Researcher: The target is a BTB domain-containing protein from Microctonus: MIVIDEKEIPVHKIILAAYSPVFLAMFKAGMTESTNKRIVVADIEVDIMEKVVEFMYTGTINPVFEYDVLLSILKVADKYEIKDLKGLCEEKLSEKITIENVFEILEKNSLYGGPLLTKSVLYFMVKNKSSIIELEDFKDFYRRKPELLSDFFIYSIAADKGNL

The starting nanobody is: QVQLVETGGGLVQAGGSLRLSCAASGNILSSNSVGWFRQAPGKQRELVAAILSNGKTAYADSVKGRFTISRDNTKGSVYLQMNSLKPEDTAVYYCAAGRLLSNENSLTYWGRGTQVTVSS

In silico complex, binder last:
């Protein structure tokens, strides 16, 4: 059982251990707590954890999930080191990058993303650089977190030199 | 009416082997996660091996290294190869198929079970 805010999510221990080195280590280290068959989890919404558990059994995630749900699942996948889910979320997020969401995805990817999503965000931004540099969201992001734009500037400059 | 049928149970001496088979009509076993559960008298039913719809396998610690679950997508059958059997493995073995393997939030199909008895 995974327990969040008194809600229980039924799951088989062997499935958790098969997908998550973090859960496997918890079962090995906390034998007394594992005999209670309960795992208390904080800071994760019940519906997000249910989607993660569904992935563990099915190997898929619902393709209609919005990018914000995918970001929430990605955070859980990173926390529990569920590599297959993390890769799948990065793939699906890469398909949903837009001018409207790219800066949120860039920021969240810096926290719990990986190389696939990093590359996809960079490609999207460089490909759309003419539109992106005009956005107030870009100017605001540049003032807040300029360090996350280093590769964007480097690759944009390289592209301009080839065309100037 | 979907029905899963287990075969291959029986009596075997300790150290021996058995191969359980699970069959179902249609594509139930090829399109779902499939698990082998066992229930000894007076004990709760436990999941001992699973093969998930993406092909990933999982095993209980008590059977890891001795049992192997496999799927034949051509026949739509699922197998449990049980090696190095111990008297503690004595139980009724059930095949189950579904999205979440007997999770109350999903439809799960069950067989009627096959007896495995391991004598010392």
């Amino acid at each position: 059982m995974i327990v969040i805010d008194e809600k229980e999510i039924p799951v088989h221990k062997i499935i958790l251990a098969a997908y998550s080195p973090v859960f496997l280590a918890m079962f090995k280290a906390g034998m007394t707590e594992s005999t209670n068959k309960r795992i208390v989890v904080a800071d994760i919404e019940v519906d997000i954890m249910e989607k993660v558990v569904e992935f563990m059994y099915t190997g898929t995630i619902n393709p209609v999930f919005e990018y914000d749900v995918l970001l929430s699942i990605l955070k859980v996948a990173d926390k529990y080191e569920i590599k297959d889910l993390k890769g799948l979320c990065e793939e699906k997020l890469s398909e949903k990058i837009t001018i409207e969401n790219v800066f949120e995805i860039l920021e969240k990817n810096s926290l719990y993303g990986g190389p696939l999503l990093t590359k996809s965000v960079l490609y999207f931004m460089v490909k759309n650089k003419s539109s992106i540099i005009e956005l107030e969201d870009f100017k605001d992001f540049y003032r807040r977190k300029p360090e996350l734009l280093s590769d964007f500037f480097i690759y944009s400059i390289a592209a301009d030199k080839g065309n100037l | 009416q979907v029905q899963l049928v287990e075969t291959g149970g029986g009596l075997v001496q300790a150290g021996g082997s058995l191969r359980l088979s699970c069959a179902a009509s249609g594509n139930i076993l090829s399109s779902n996660s499939v698990g082998w559960f066992r229930q000894a008298p007076g004990k709760q039913r436990e999941l001992v091996a699973a093969i998930l719809s993406n092909g990933k396998t999982a095993y209980a610690d008590s059977v890891k290294g001795r049992f192997t679950i496999s799927r034949d997508n051509t026949k739509g059958s699922v197998y449990l190869q049980m090696n190095s059997l111990k008297p503690e493995d004595t139980a009724v073995y059930y095949c189950a198929a579904g999205r979440l393997l007997s999770n109350e939030n999903s439809l799960t199909y069950w067989g009627r079970g096959t007896q495995v008895t391991v004598s010392s």

Modeller: Every structure and binding effect discussed here is a computational prediction, not a measurement.

Researcher: The first round makes S33→Y, L52→I, R99→Q and L101→G in the binder. S33 hydrogen-bonds to the backbone of target Y57, L52 rests against target I15 and Y19, R99 salt-bridges to target E54 and touches T58, and L101 grazes target H12 and Y57. Do these mutations tend to improve or spoil binding?

Modeller: They tend to spoil predicted binding, so the starting design remains the current lead. The variant cannot be placed reliably, leaving the cause open.

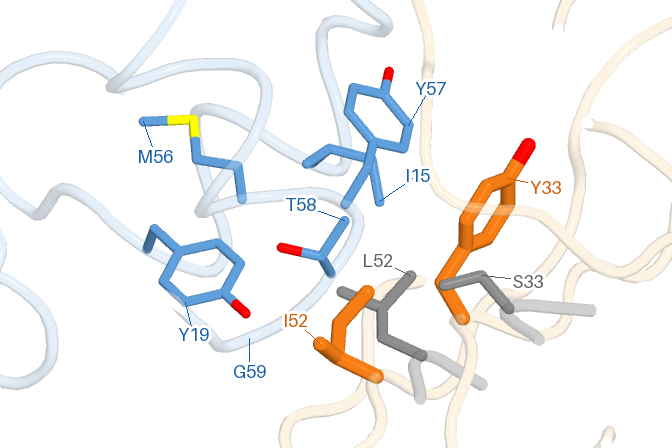
Binder L52→I and S33→Y, with old side chains gray, new ones orange, and target residues including I15, Y19 and Y57 blue. Only one of the repeated predictions is pictured each time, with dashes for its possible hydrogen bonds; some don't hold up in repeat predictions, and the text doesn't count them.

Researcher: Can you tell me whether S33→I, L52→F, K56→L and N103→T improve or worsen binding? Binder K56 lies against target A18 and Y19 and hydrogen-bonds to the A18 backbone, while binder N103 has no steady partner.

Modeller: They worsen it in the prediction and are dropped. No dependable binding geometry emerges to explain why.

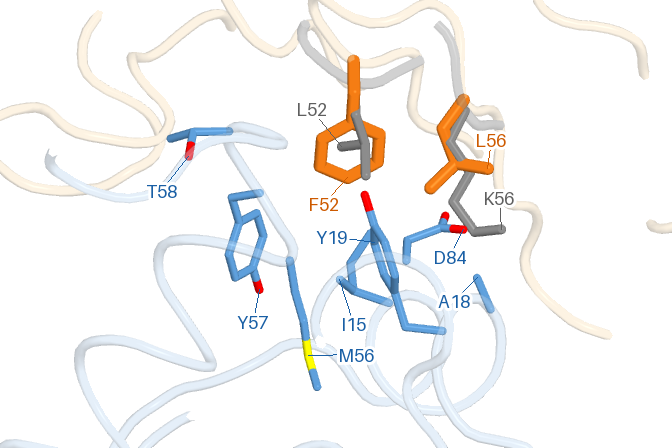
L52→F and K56→L overlaid on the earlier pose, near target I15, A18, Y19 and D84.

Researcher: Binder S53 brushes target Y57 and T58, and binder L100 leans on that same tyrosine. Explain what S53→A with L100→Y does to binding.

Modeller: The pair enhances predicted binding and gives a new current lead. A53 keeps the light contacts, while Y100 lies against both target E54 and Y57, and binder R99 stops packing against E54. The larger aromatic ring probably covers this patch better, although neither mutation is tested alone.

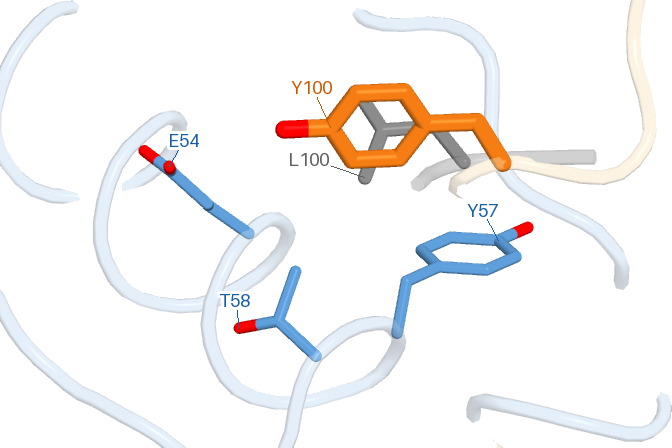
L100→Y beside target E54, Y57 and T58.

Researcher: Binder N54 hydrogen-bonds to target Y19 and touches G59. True or false: A53→L, N54→R, Y100→L and N103→Y would boost affinity.

Modeller: False; predicted affinity goes down, and the current lead stands. Removing the new tyrosine may contribute, but the complex is too uncertain to show it.

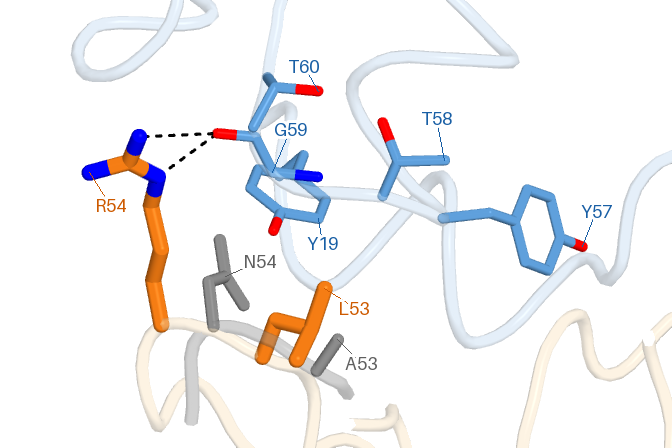
N54→R and A53→L near target Y19, T58 and G59.

Researcher: Do S33→Y, L52→F, Y59→N and L101→H tend to improve or spoil binding? Binder Y59 only skims target I14, and binder L101 skims target H12.

Modeller: They are predicted to spoil it badly and are discarded, with no trustworthy placement. Every round changing binder S33 and L52 together has lost, which hints at limited room there without singling out either.

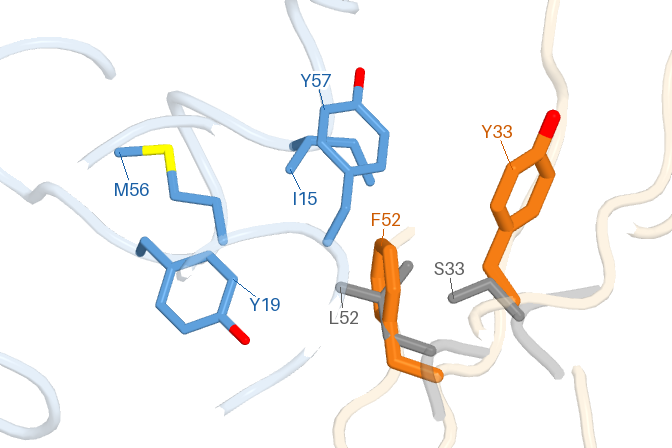
L52→F and S33→Y overlaid on the earlier pose, near target I15, Y19 and Y57.

Researcher: Take L29→F, N54→R, S102→D and N103→F. Of these binder residues, only N54 has steady contacts, with target Y19 and G59. Does the set improve or worsen binding?

Modeller: It improves modelled binding, and all four join the current lead. D102 hydrogen-bonds to target H12, and F103 lies along the target loop of P10, V11 and H12. R54 keeps G59 but loses the Y19 hydrogen bond, and F29 finds no partner. Elsewhere, binder K56 gains a salt bridge to target D84, binder A58 reaches target I15, and binder L101 settles against H12. The gain plausibly comes from CDR3 engaging that loop, since a carboxylate can accept histidine's hydrogen bond and a phenyl ring sits well against proline.

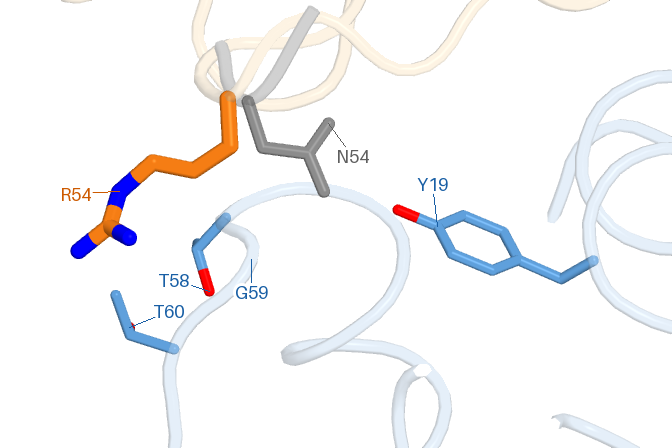
N54→R near target Y19, T58, G59 and T60.

Researcher: Binder L52 now touches target I15, Y19 and Y57, while R99 and Y100 touch target T58 and Y57 respectively. Explain what L52→E, R99→S, Y100→D and F103→Y do to binding.

Modeller: They greatly impair predicted binding and are not kept. There is no reliable structure to inspect, but putting carboxylates against largely nonpolar surfaces probably costs them water without offering compensation.

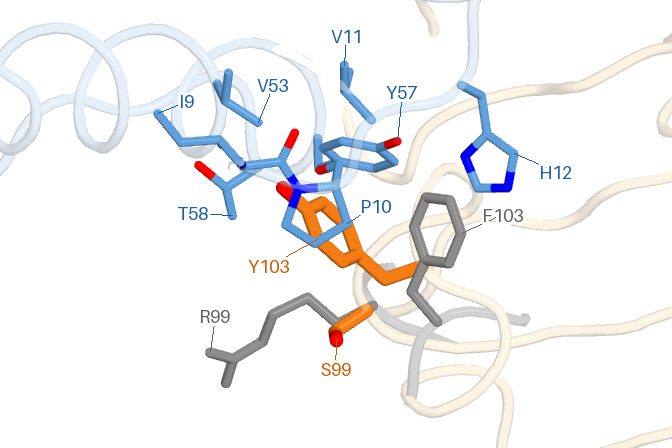
F103→Y and R99→S overlaid on the earlier pose, near target P10, H12 and T58.

Researcher: Binder A58 nestles against target I14 and I15. True or false: L52→W, A58→F, R99→L and F103→L would boost affinity.

Modeller: False; computed affinity falls steeply, so the current lead stays. Large rings at binder positions 52 and 58 may crowd the target helix, though no credible arrangement emerges to confirm that.

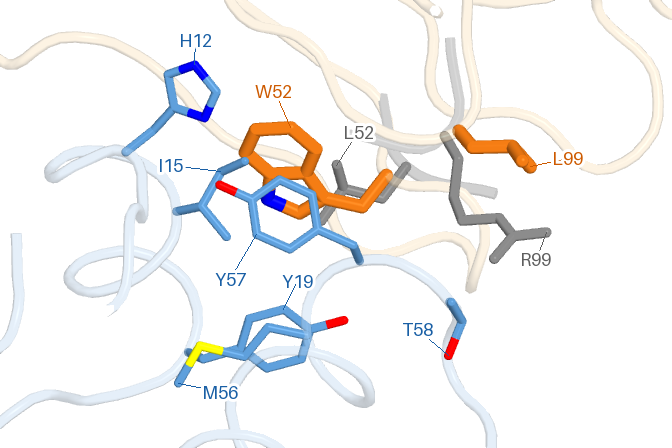
R99→L and L52→W overlaid on the earlier pose, near target I15, Y19 and T58.

Researcher: Does A58→G with L101→T tend to improve or spoil binding? The alanine contacts target I14 and I15, and the leucine target H12.

Modeller: It tends to spoil predicted binding and is set aside. G58 only grazes I14, and T101 has no lasting contact. The binder shifts, drawing its S33 closer to target Y57 but losing contacts that include its L52 with target I15 and its K56 hydrogen bond to target A18. Both smaller residues probably give up useful nonpolar surface.

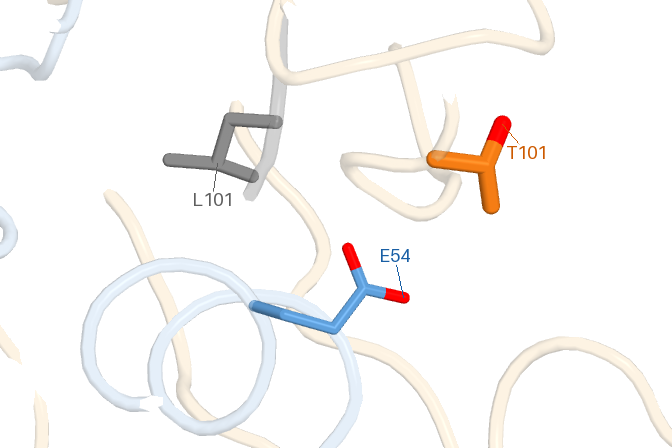
L101→T with target E54, the old binder overlaid on the new pose.

Researcher: Can you tell me whether S33→N, T57→V, Y59→F and L107→I improve or worsen binding? In the current lead, S33, T57 and Y59 lightly touch target Y57, A18 and I14 respectively, and L107 has no steady contact.

Modeller: They improve it in the prediction, and all four enter the current lead. N33 hydrogen-bonds to the backbone of target Y57, while the other three stay peripheral. Binder Y100 gains a hydrogen bond and packing with target E54, and binder R99 eases off target T58. Asparagine's longer reach may help, though its share is not isolated.

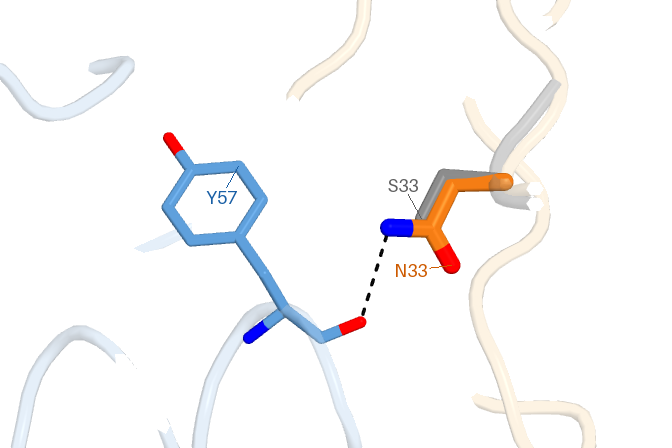
S33→N beside target Y57.

Researcher: Explain what R54→A, F59→W, D102→W and F103→I do to binding. The old residues respectively meet target G59, graze I14, hydrogen-bond to H12 and cover P10 through H12.

Modeller: They severely impair modelled binding and are dropped. W102 still hydrogen-bonds to target H12, but I103 misses target V11, binder L101 loses its hold on H12, and A54 and W59 make only glancing contacts. A branched isoleucine may cover this loop less well than a flat ring.

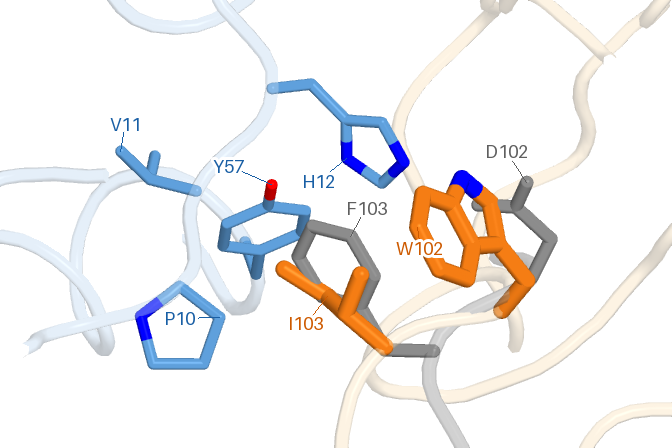
F103→I and D102→W near target P10, V11 and H12.

Researcher: Binder N33, Y100 and D102 hydrogen-bond to target Y57, E54 and H12 respectively. True or false: N33→V, R54→G, Y100→Q and D102→G would boost affinity.

Modeller: False; predicted affinity drops sharply, and the current lead holds. V33 and Q100 rest against target Y57, G54 skims target T58, and G102 has no partner. Those hydrogen bonds all vanish, as does the one from binder K56 to target A18, suggesting that simple contact cannot replace them.

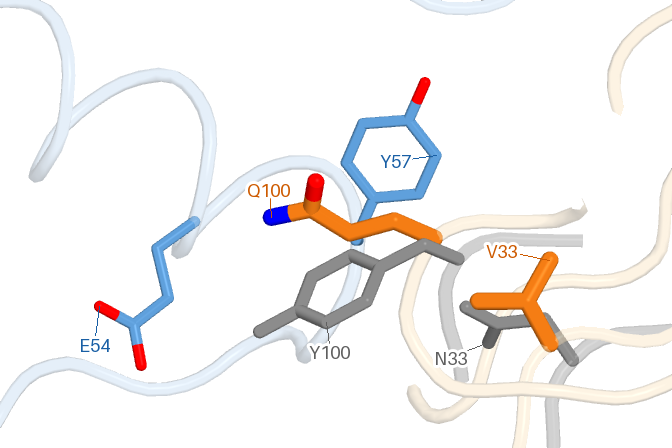
Y100→Q and N33→V beside target E54 and Y57.

Researcher: Do F59→T, R99→H, Y100→I and L101→T tend to improve or spoil binding? Binder R99 salt-bridges to target E54, which Y100 also holds, and L101 leans on target H12.

Modeller: They are expected to spoil it greatly and are not kept. T59, H99 and I100 make only faint contacts, and T101 moves to target Y57. Binder R54 gains target Y19 and F55, but binder K56 lets go of target A18. Leaving the acidic E54 without either partner is a likely cost.

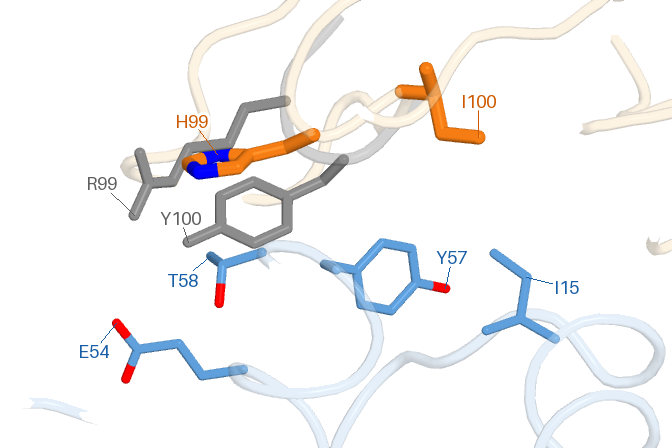
Y100→I and R99→H near target E54, Y57 and T58.

Researcher: Binder L52 sits against target I15, A53 against target T58, and D102 and F103 against the target's H12 loop. Do L52→Q, A53→N, D102→Y and F103→Y improve or worsen binding?

Modeller: They worsen predicted binding substantially, leaving the current lead in place. The binder's position is too doubtful for contacts to explain the loss.

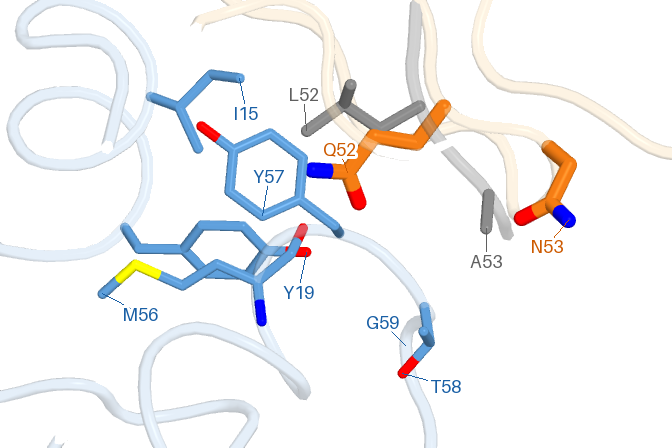
L52→Q and A53→N overlaid on the earlier pose, near target I15, Y19 and T58.

Researcher: Explain what R99→T with Y100→L does to binding. Both old residues engage target E54, and Y100 also touches target Y57.

Modeller: The pair strongly impairs computed binding and is discarded. T99 brushes target Y57 and T58, and L100 brushes target H12. The binder shifts, gaining some packing but losing its hydrogen bonds to target A18 and H12. This suggests that arginine and tyrosine together anchor it at E54, though their contributions are not separated.

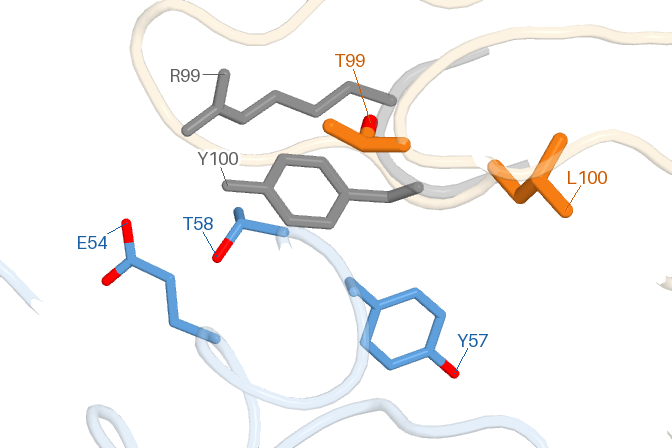
Y100→L and R99→T near target E54, Y57 and T58.

Researcher: True or false: R54→G, A58→V, R99→Y and L101→F would boost affinity. The old residues respectively contact target G59, the I14 and I15 pair, E54 and H12.

Modeller: False; predicted affinity goes far down, so none is kept. V58 meets target I14 and A18, F101 keeps H12, and G54 hardly makes contact. Y99 hydrogen-bonds to target E54, but the salt bridge is gone, binder Y100 loses E54, and binder K56 loses its backbone hydrogen bond. A neutral donor may be a poor substitute for the charge, and valine may crowd the helix.

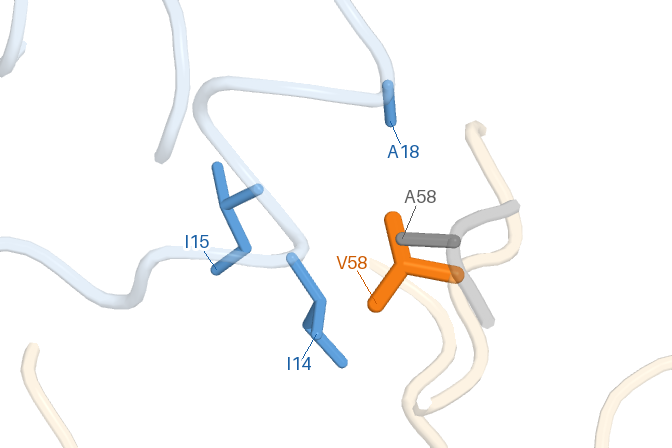
A58→V beside target I14, I15 and A18.

Researcher: Does L101→P with F103→S tend to improve or spoil binding? Both old residues lie against target H12, and F103 also covers target P10 and V11.

Modeller: It is predicted to spoil it heavily and is dropped. P101 makes a backbone hydrogen bond to H12, but S103 has no steady contact, and binder D102 loses its bond to H12. Nonpolar cover on both sides may be what holds that aspartate in position.

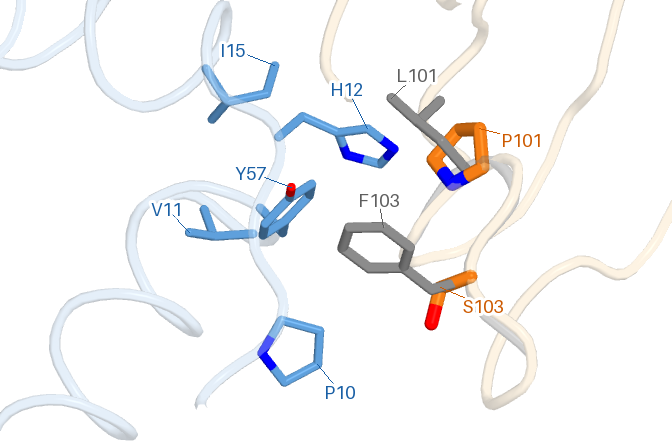
F103→S and L101→P near target P10, V11 and H12.

Researcher: Binder N33 hydrogen-bonds to the backbone of target Y57, and F59 grazes target I14. Does N33→A with F59→L improve or worsen binding?

Modeller: It worsens predicted binding, and the current lead stays. A33 loses contact while L59 still grazes I14, so the missing hydrogen bond is the likelier cause.

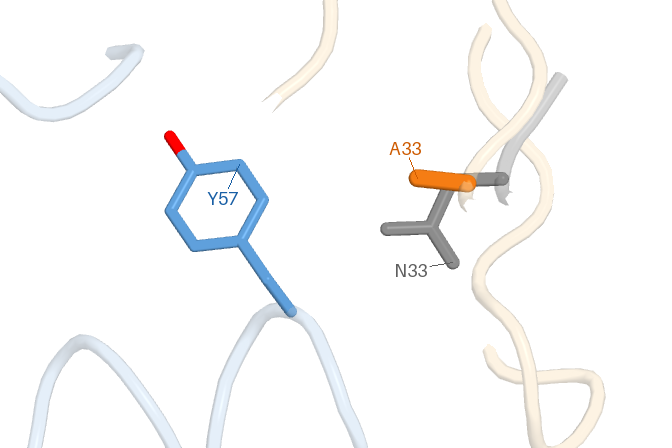
N33→A beside target Y57.

Researcher: Which design comes out best overall?

Modeller: The one combining rounds three, six and ten. Its predicted binding is far better than the starting design's, with moderate confidence in the interface. Its sequence is: QVQLVETGGGLVQAGGSLRLSCAASGNIFSSNNVGWFRQAPGKQRELVAAILARGKVAFADSVKGRFTISRDNTKGSVYLQMNSLKPEDTAVYYCAAGRYLDFENSITYWGRGTQVTVSS

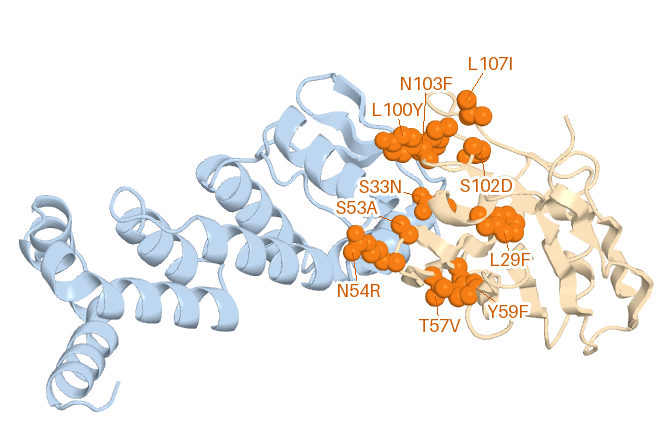
The whole final complex, with the target pale blue, the binder pale orange, and side chains that differ from the start as orange spheres.

Researcher: What does this target want from a binder?

Modeller: The predictions favor a CDR3 that spans two patches. At target E54 and Y57, they favor a positive charge at binder position 99 and an aromatic hydrogen-bond donor at 100. At the target loop from P10 to H12, they favor a hydrogen-bond acceptor, binder D102, flanked by nonpolar L101 and F103.

Along the target helix from I14 to Y19, they favor modest nonpolar side chains, binder L47, L52 and A58, with binder K56 reaching the target's A18 backbone and D84. Binder N33 supplies an amide for the backbone of target Y57, while binder A53 and R54 rest on target T58 and G59.

Because mutations come in groups, the cautions are inferences: avoid bulky or polar replacements at binder position 52, enlarging or removing the methyl at 58, dropping the partners of target E54, and taking away the ring at binder position 103.